# Mutating a minibinder against an Aeromonas YagK/YfjJ domain-containing protein

Target, the YagK/YfjJ domain-containing protein from Aeromonas (possibly a single domain of it): MATYVNSLFDQHAKLLVIRLDIGYHEDYYDQLTLDLVTEDRNCYLRRVQNKYPALLGYIWKLEFGVDRRFHTHITFIFNGAVHQRDISLGIALGEGWEDMSDNNGSYFNCQVRREEYREWGTDGIGMVHYSDTTKRINLINALSYLTKLDTQILAVLPAGRRTFGRMERPSRQPRLGRPHVQNLKRQAN

Starting minibinder: MKKFKSLEELEVALEKAVEEYKKTGDIELFEDHLGEFYKYAKKDDKKQFKALFDYYEEEIERN

In silico complex, binder last:
């Protein structure tokens, strides 16, 4: 995750980081299959990517629990020079999930928990400036935790199915061969 | 975790934050209060929340 995040900051001075939890209403749980959830996520993410040219990337993690069944944690990363309103964008993204799922889907806008993350010293959401080393580390740690394998999903997951993924980017996206020449590096978008 | 005693108090705060944005260009207070509004209203009535969210989006863009 560090290489991924650092590559984005090599091209962008600011990232707007939006955390969203998506799932389904209880009255829809008996209809859920892994195929349905996968198709819904793919359709949703395609709509988001088409609607928001300033979307730089996303990371999703599929989870399964007895109480909530299938649910997905998503971190969206936007160009912070284009978007600054993280609470409102989180609501708009969540409503996009509800609309795509014909209101069978539910969401939680994690941006409203920023003060809790600050109190815990783990705030890596909202506007993250390339020079804010603490917030960059918190973002990297939060994304790395999302990709941790630790769920009941393994009992229901067919071979070759993933519990997390990233946005496929255009091939021209640069990646640094060495992670650090100075503490921070900035390039024109 | 409620920073406001009632939804009415929060609506007043949102209107003041819109006016502050119009004066200074700083959206941060409005976004903070919108987050509190989300916590208050989203749970009780989804249609009402969507209508009020749309109202404030238009207020931010007006003038």
């Amino acid at each position: 995750m560090a290489t991924y995040v650092n590559s984005l900051f090599d091209q962008h001075a600011k990232l707007l980081v939006i955390r969203l939890d998506i799932g389904y209403h209880e009255d829809y749980y008996d209809q859920l299959t892994l195929d349905l959830v996968t198709e819904d996520r793919n359709c949703y993410l395609r709509r988001v990517q088409n609607k928001y040219p300033a979307l730089l990337g996303y990371i999703w993690k599929l989870e399964f629990g007895v109480d909530r069944r299938f649910h997905t944690h998503i971190t969206f990363i936007f160009n912070g020079a284009v978007h600054q309103r993280d609470i409102s964008l989180g609501i708009a993204l969540g409503e996009g999930w509800e609309d795509m799922s014909d209101n069978n889907g539910s969401y939680f806008n994690c941006q409203v928990r920023r003060e809790e993350y600050r109190e815990w010293g783990t705030d890596g959401i909202g506007m993250v400036h390339y020079s804010d080393t603490t917030k960059r580390i918190n973002l990297i740690n939060a994304l790395s935790y999302l990709t941790k394998l630790d769920t009941q999903i393994l009992a229901v997951l067919p071979a070759g199915r993933r519990t997390f993924g990233r946005m496929e980017r255009p091939s021209r996206q640069p990646r640094l061969g060495r992670p650090h020449v100075q503490n921070l590096k900035r390039q024109a978008n | 975790m409620k920073k406001f005693k009632s939804l009415e108090e929060l609506e007043v705060a949102l209107e003041k934050a819109v006016e502050e944005y119009k004066k200074t260009g700083d959206i941060e207070l409005f976004e903070d209060h919108l987050g509190e509004f989300y916590k208050y209203a989203k749970k009780d009535d989804k249609k009402q929340f969507k209508a009020l969210f749309d109202y404030y989006e238009e207020e931010i863009e007006r003038n």

All the structures and binding outcomes described here were predicted computationally, and none was measured in an experiment.

1. The L34N variant was predicted to bind the target far worse than the starting design, which remained the template. L34, on the binder's second helix, had rested against I87, S88 and I91 of a target helix, and with asparagine there the binder had no reliable placement. The two side chains are similar in size, so the likely problem was the cost of burying a polar amide against a largely hydrophobic patch.

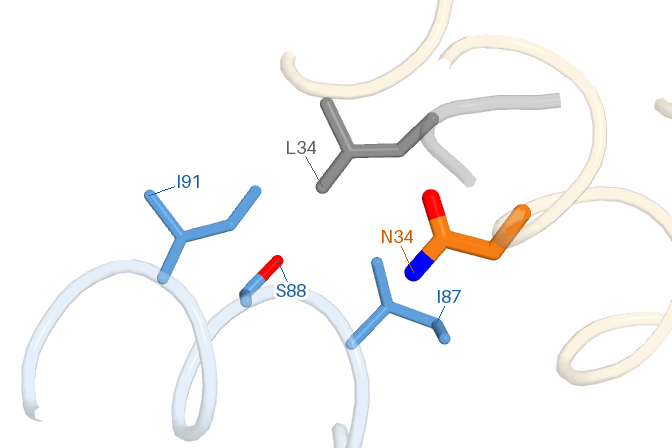
Binder mutation L34N, with the old side chain in gray, the new one in orange, and target residues I87, S88 and I91 in blue. Here and below, any dashes link polar atoms that lie close in one sampled model; the discussion ignores those that don't recur across predictions.

2. E57I, on the binder's third helix, yielded a much looser binder in the prediction and was dropped. E57 had formed a salt bridge with R85 in a target loop, whereas the mutant gave no convincing complex. Isoleucine can neither balance an arginine's charge nor accept its hydrogen bonds, which suggests that this pairing helped hold the binder in place.

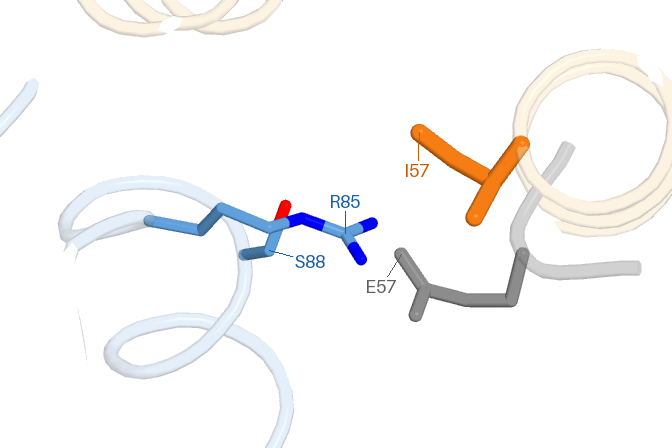
Binder mutation E57I beside target R85 and S88.

3. F30Y was predicted to enhance affinity, and the variant became the template. Both the old and the new ring, on the second helix, only grazed target R85. The contact gained was elsewhere, between binder F53 and target A92. A hydroxyl may suit a position at the rim of the interface, but the local contacts do not explain the improvement.

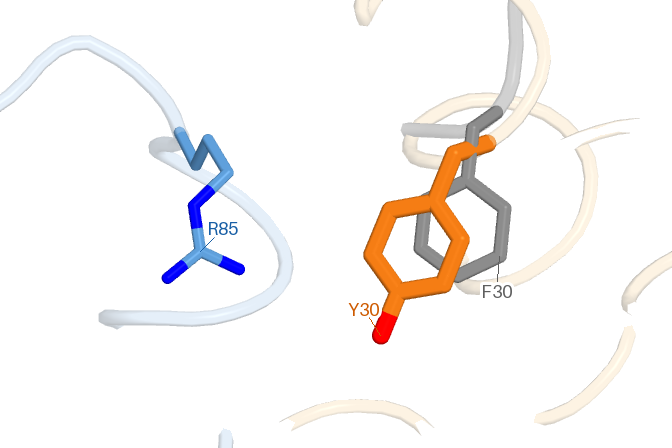
Binder mutation F30Y with target R85.

4. With I27K, K43N and E57D together, predicted binding was severely impaired, and the template was kept. Binder I27 had lain against target R85 and E57 had paired with its charge, while K43 had no lasting contact. The variant's position on the target was uncertain. Lysine at 27 could repel the arginine, and aspartate at 57, though still acidic, may be too short to reach it well. Either could have been responsible.

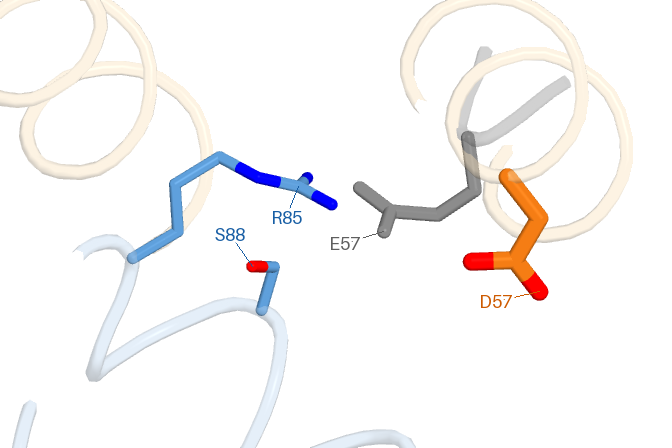
Binder mutation E57D, superposed on the template's pose, with target R85 and S88.

5. L34Q, Y38L and E61S gave a binder expected to grip the target far less firmly, and none was retained. In the template, L34 covered target I87, S88 and I91, and E61 formed a salt bridge with target R85. Binder Y38, a turn beyond L34, lay among target I91, Y107, F108, N109 and V112 and hydrogen-bonded to the N109 backbone. No well-defined complex survived the changes. A leucine side chain cannot make that hydrogen bond, and glutamine at 34 recalls the polar amide of round 1, so there was more than one plausible cause.

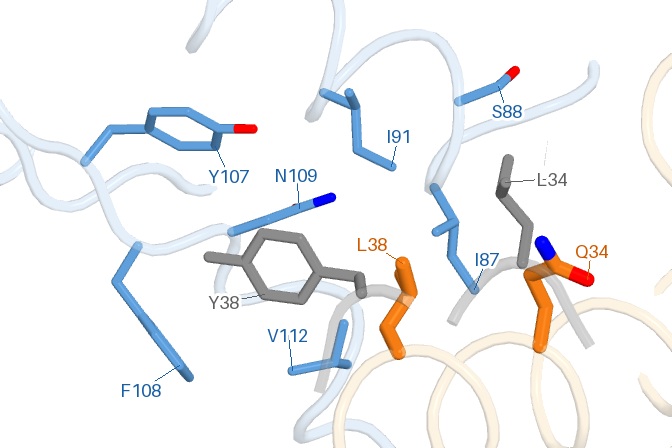
Binder mutations Y38L and L34Q with target I87, S88, I91, Y107, F108, N109 and V112.

6. The variant carrying Y38D, K50R and E57Y was computed to bind far worse, leaving the template unchanged. Binder K50 had leaned on target E95 and paired with target D99, roles that arginine could in principle fill. The variant could not be placed with confidence, and the other mutations look more disruptive. Y38D put a short acid where a ring had covered hydrophobic surface, and E57Y again removed a negative charge facing target R85.

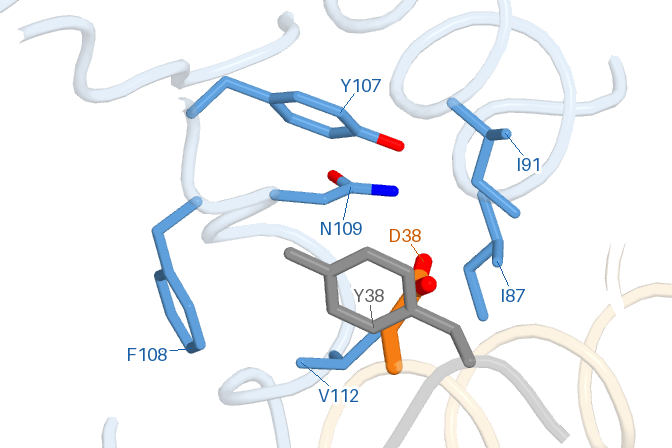
Binder mutation Y38D, overlaid on the template's pose, among target I91, Y107, F108, N109 and V112.

7. Applying I27E, E31M and F53M yielded a much looser modelled binder, which was set aside. Binder E31 had hydrogen-bonded to the backbone of target I87 and S88 and to the S88 side chain. These lie at the start of a helix, where exposed backbone amides welcome a carboxylate, and methionine cannot cap them in the same way. Binder F53 had covered target S88, I91, A92 and E95, and I27 had touched target R85. The variant found no dependable binding mode. Loss of the cap is a reasonable suspect, although it was not tested alone.

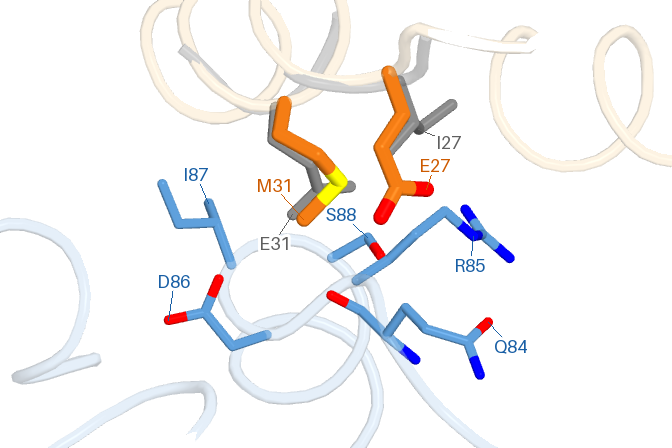
Binder mutations E31M and I27E, superposed on the template's pose, with target Q84 through S88.

8. D32S, L34I and K39L were together predicted to enhance affinity greatly, and all three joined F30Y in the template. Binder position 32 made no persistent contact before or after. I34 kept leucine's contacts with target S88 and I91 but not I87, and L39 lay against target V112 as the lysine had. Elsewhere, binder K42 gained a salt bridge to target E95, K46 a hydrogen bond to target H25, and F49 a contact with target E95. Binder D54 no longer sat near the like charge of that glutamate, while Y38 lost touch with target F108 and F53 with target E95. Leucine is a natural partner for valine, and the helices may have settled into a better fit, but the gain cannot be assigned to any one mutation.

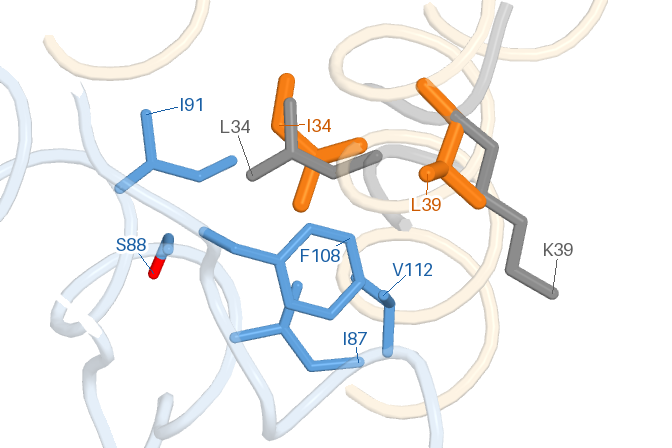
Binder mutations L34I and K39L with target I87, S88, I91, F108 and V112.

9. Under K42E, K46N and E57H, computed binding was badly impaired, so the template stood. Binder K42 had paired with target E95 and E98 while lying along target Y107, K46 had hydrogen-bonded to target H25, and E57 had paired with target R85. No trustworthy arrangement emerged for the variant. The mutations probably spoiled charge complementarity at both ends of the site, setting an acid against the target's glutamates and withdrawing one from its arginine.

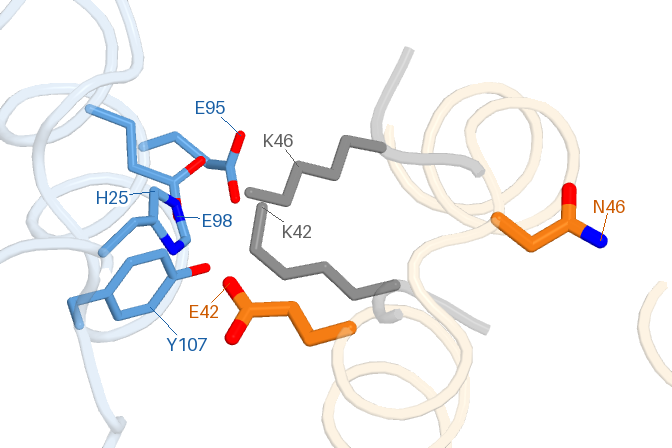
Binder mutations K42E and K46N, overlaid on the template's pose, with target H25, E95, E98 and Y107.

10. I34L, L39K and K42P produced a binder predicted to hold the target far less firmly, and they were discarded. In the template, I34 met target S88 and I91, and L39 met target V112, but the variant's interface was unresolved. Since the first two mutations restored residues that earlier templates had accommodated, proline is the likeliest reason the complex was lost. It removed the lysine that paired with target E95 and E98 and, lacking a backbone amide hydrogen, could also have distorted the second helix.

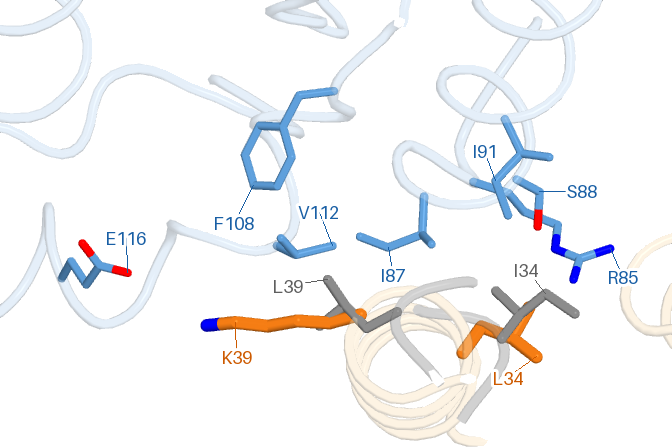
Binder mutations I34L and L39K with target I87, S88, I91, F108, V112 and E116.

11. The L39E, K42D and K50Y variant bound far worse in the prediction and was not carried forward. Here the complex could still be read. Binder E39 stayed against target V112, and Y50 kept the contact with target E95 while adding hydrogen bonds to E98 and Y107. D42, however, made none of the lysine's contacts, I34 came away from target S88 and I91, and F49 left target E95. New contacts from binder I27, Y30 and K46, to target Q84, R85 and E98 respectively, did not compensate. Repulsion between D42 and the target's glutamates may have helped lift the second helix off the hydrophobic patch.

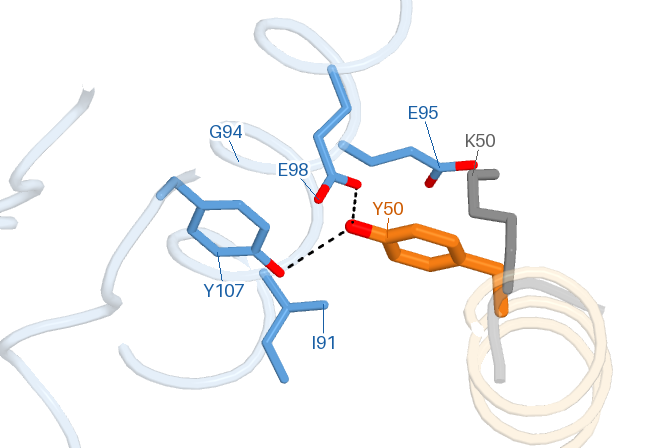
Binder mutation K50Y with target I91, G94, E95, E98 and Y107.

12. Y30K, Y38R and K42Q yielded a much looser predicted binder, and the template was retained. Binder Y30 had only brushed target R85 and S88, whereas Y38 had been seated among target I91, Y107, N109 and V112, and K42 had engaged target E95 and E98. The variant had no clear position on the target. Arginine at 38 would bring charge onto a mostly nonpolar surface, glutamine at 42 cannot form salt bridges, and lysine at 30 might repel target R85. Their effects could not be separated.

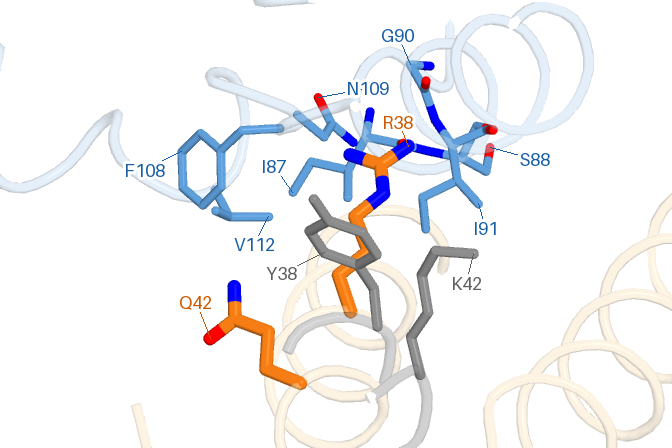
Binder mutations Y38R and K42Q, superposed on the template's pose, with target I87, I91, F108, N109 and V112.

13. E61N was predicted to be roughly neutral for affinity and did not displace the template. Near the end of the third helix, the salt bridge from binder E61 to target R85 became a hydrogen bond from N61, and binder I27 picked up a contact with target Q84. A neutral polar partner for the arginine thus seemed sufficient at 61, at least while binder E57 still supplied a negative charge.

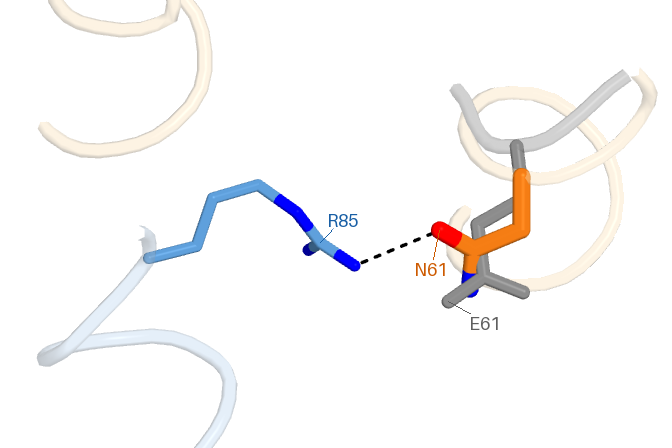
Binder mutation E61N beside target R85.

14. With E31K, Y38S and K43N, modelled binding was sharply impaired, and the mutations were dropped. In the template, E31 hydrogen-bonded to the backbone of target D86, I87 and S88, despite the nearby D86 carboxylate. The variant gave no credible complex. Lysine cannot accept those hydrogen bonds, and serine at 38 is too small to span target I91 and V112, so both probably hurt. Binder K43 had no stable contact to lose.

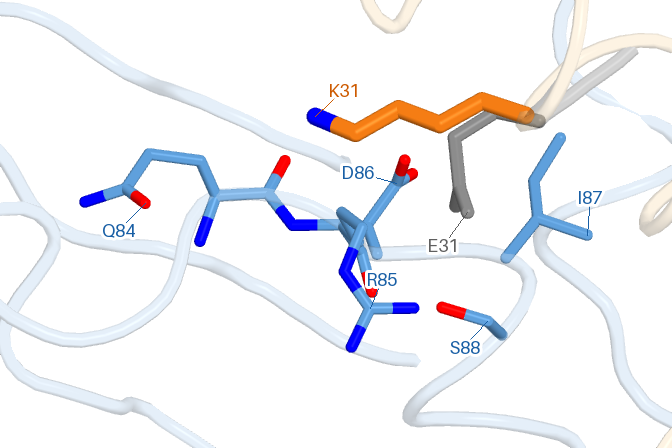
Binder mutation E31K, overlaid on the template's pose, with target Q84 through S88.

15. Y38I, K46S and K50R gave a binder expected to grip much less firmly, and the template stayed as it was. Binder K46 had reached target H25, K50 had rested on target E95, and Y38 had bonded to the target N109 backbone. The new contacts were too uncertain to interpret. Isoleucine keeps the hydrophobic character at 38 but lacks tyrosine's reach and hydroxyl, which hints that hydrophobicity alone is not enough, although the lysine substitutions may also have contributed.

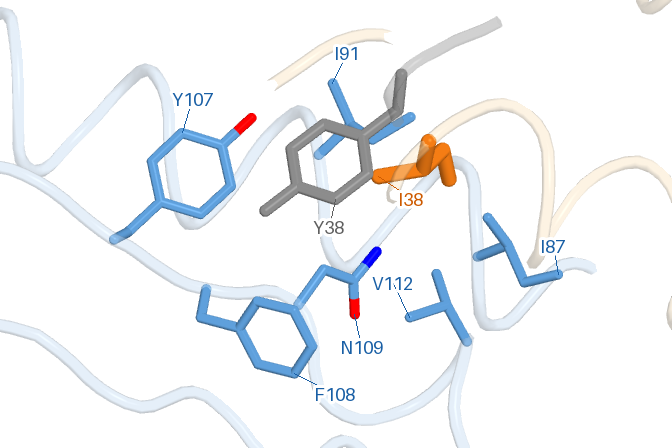
Binder mutation Y38I among target I87, I91, Y107, F108, N109 and V112.

The best design was the template from round 8, which carried F30Y, D32S, L34I and K39L. It had a confidently modelled interface and was predicted to bind far better than the starting design.

Its sequence: MKKFKSLEELEVALEKAVEEYKKTGDIELYESHIGEFYLYAKKDDKKQFKALFDYYEEEIERN

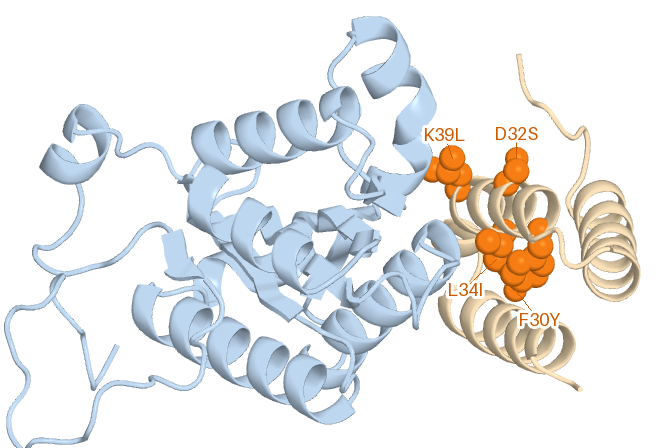
The whole final complex, with the target in pale blue, the binder in pale orange, and the side chains changed by F30Y, D32S, L34I and K39L as orange spheres.

The predictions favor a binder with a hydrophobic center over target S88, I91 and A92, supplied here by isoleucine or leucine at binder position 34 together with F49 and F53. Beside it, they favor tyrosine at 38, which reaches from target I91 to V112 and bonds to the N109 backbone. Every variant that replaced this tyrosine fared far worse, though each carried other mutations. Tyrosine at 30 helped on its own, while S32, I34 and the L39 that faces target V112 are supported only as a set.

Around that center, the predictions favor matched polar partners: binder E31 to cap the target helix beginning at D86, E57 to pair with target R85, and K42 to meet target E95 and E98. Of these, only E57 was tested alone. Position 61 accepted either glutamate or asparagine. The changes to avoid appear to be polar residues at 34, smaller or charged residues at 38, loss of glutamate at 31 or 57, and an acid or proline at 42.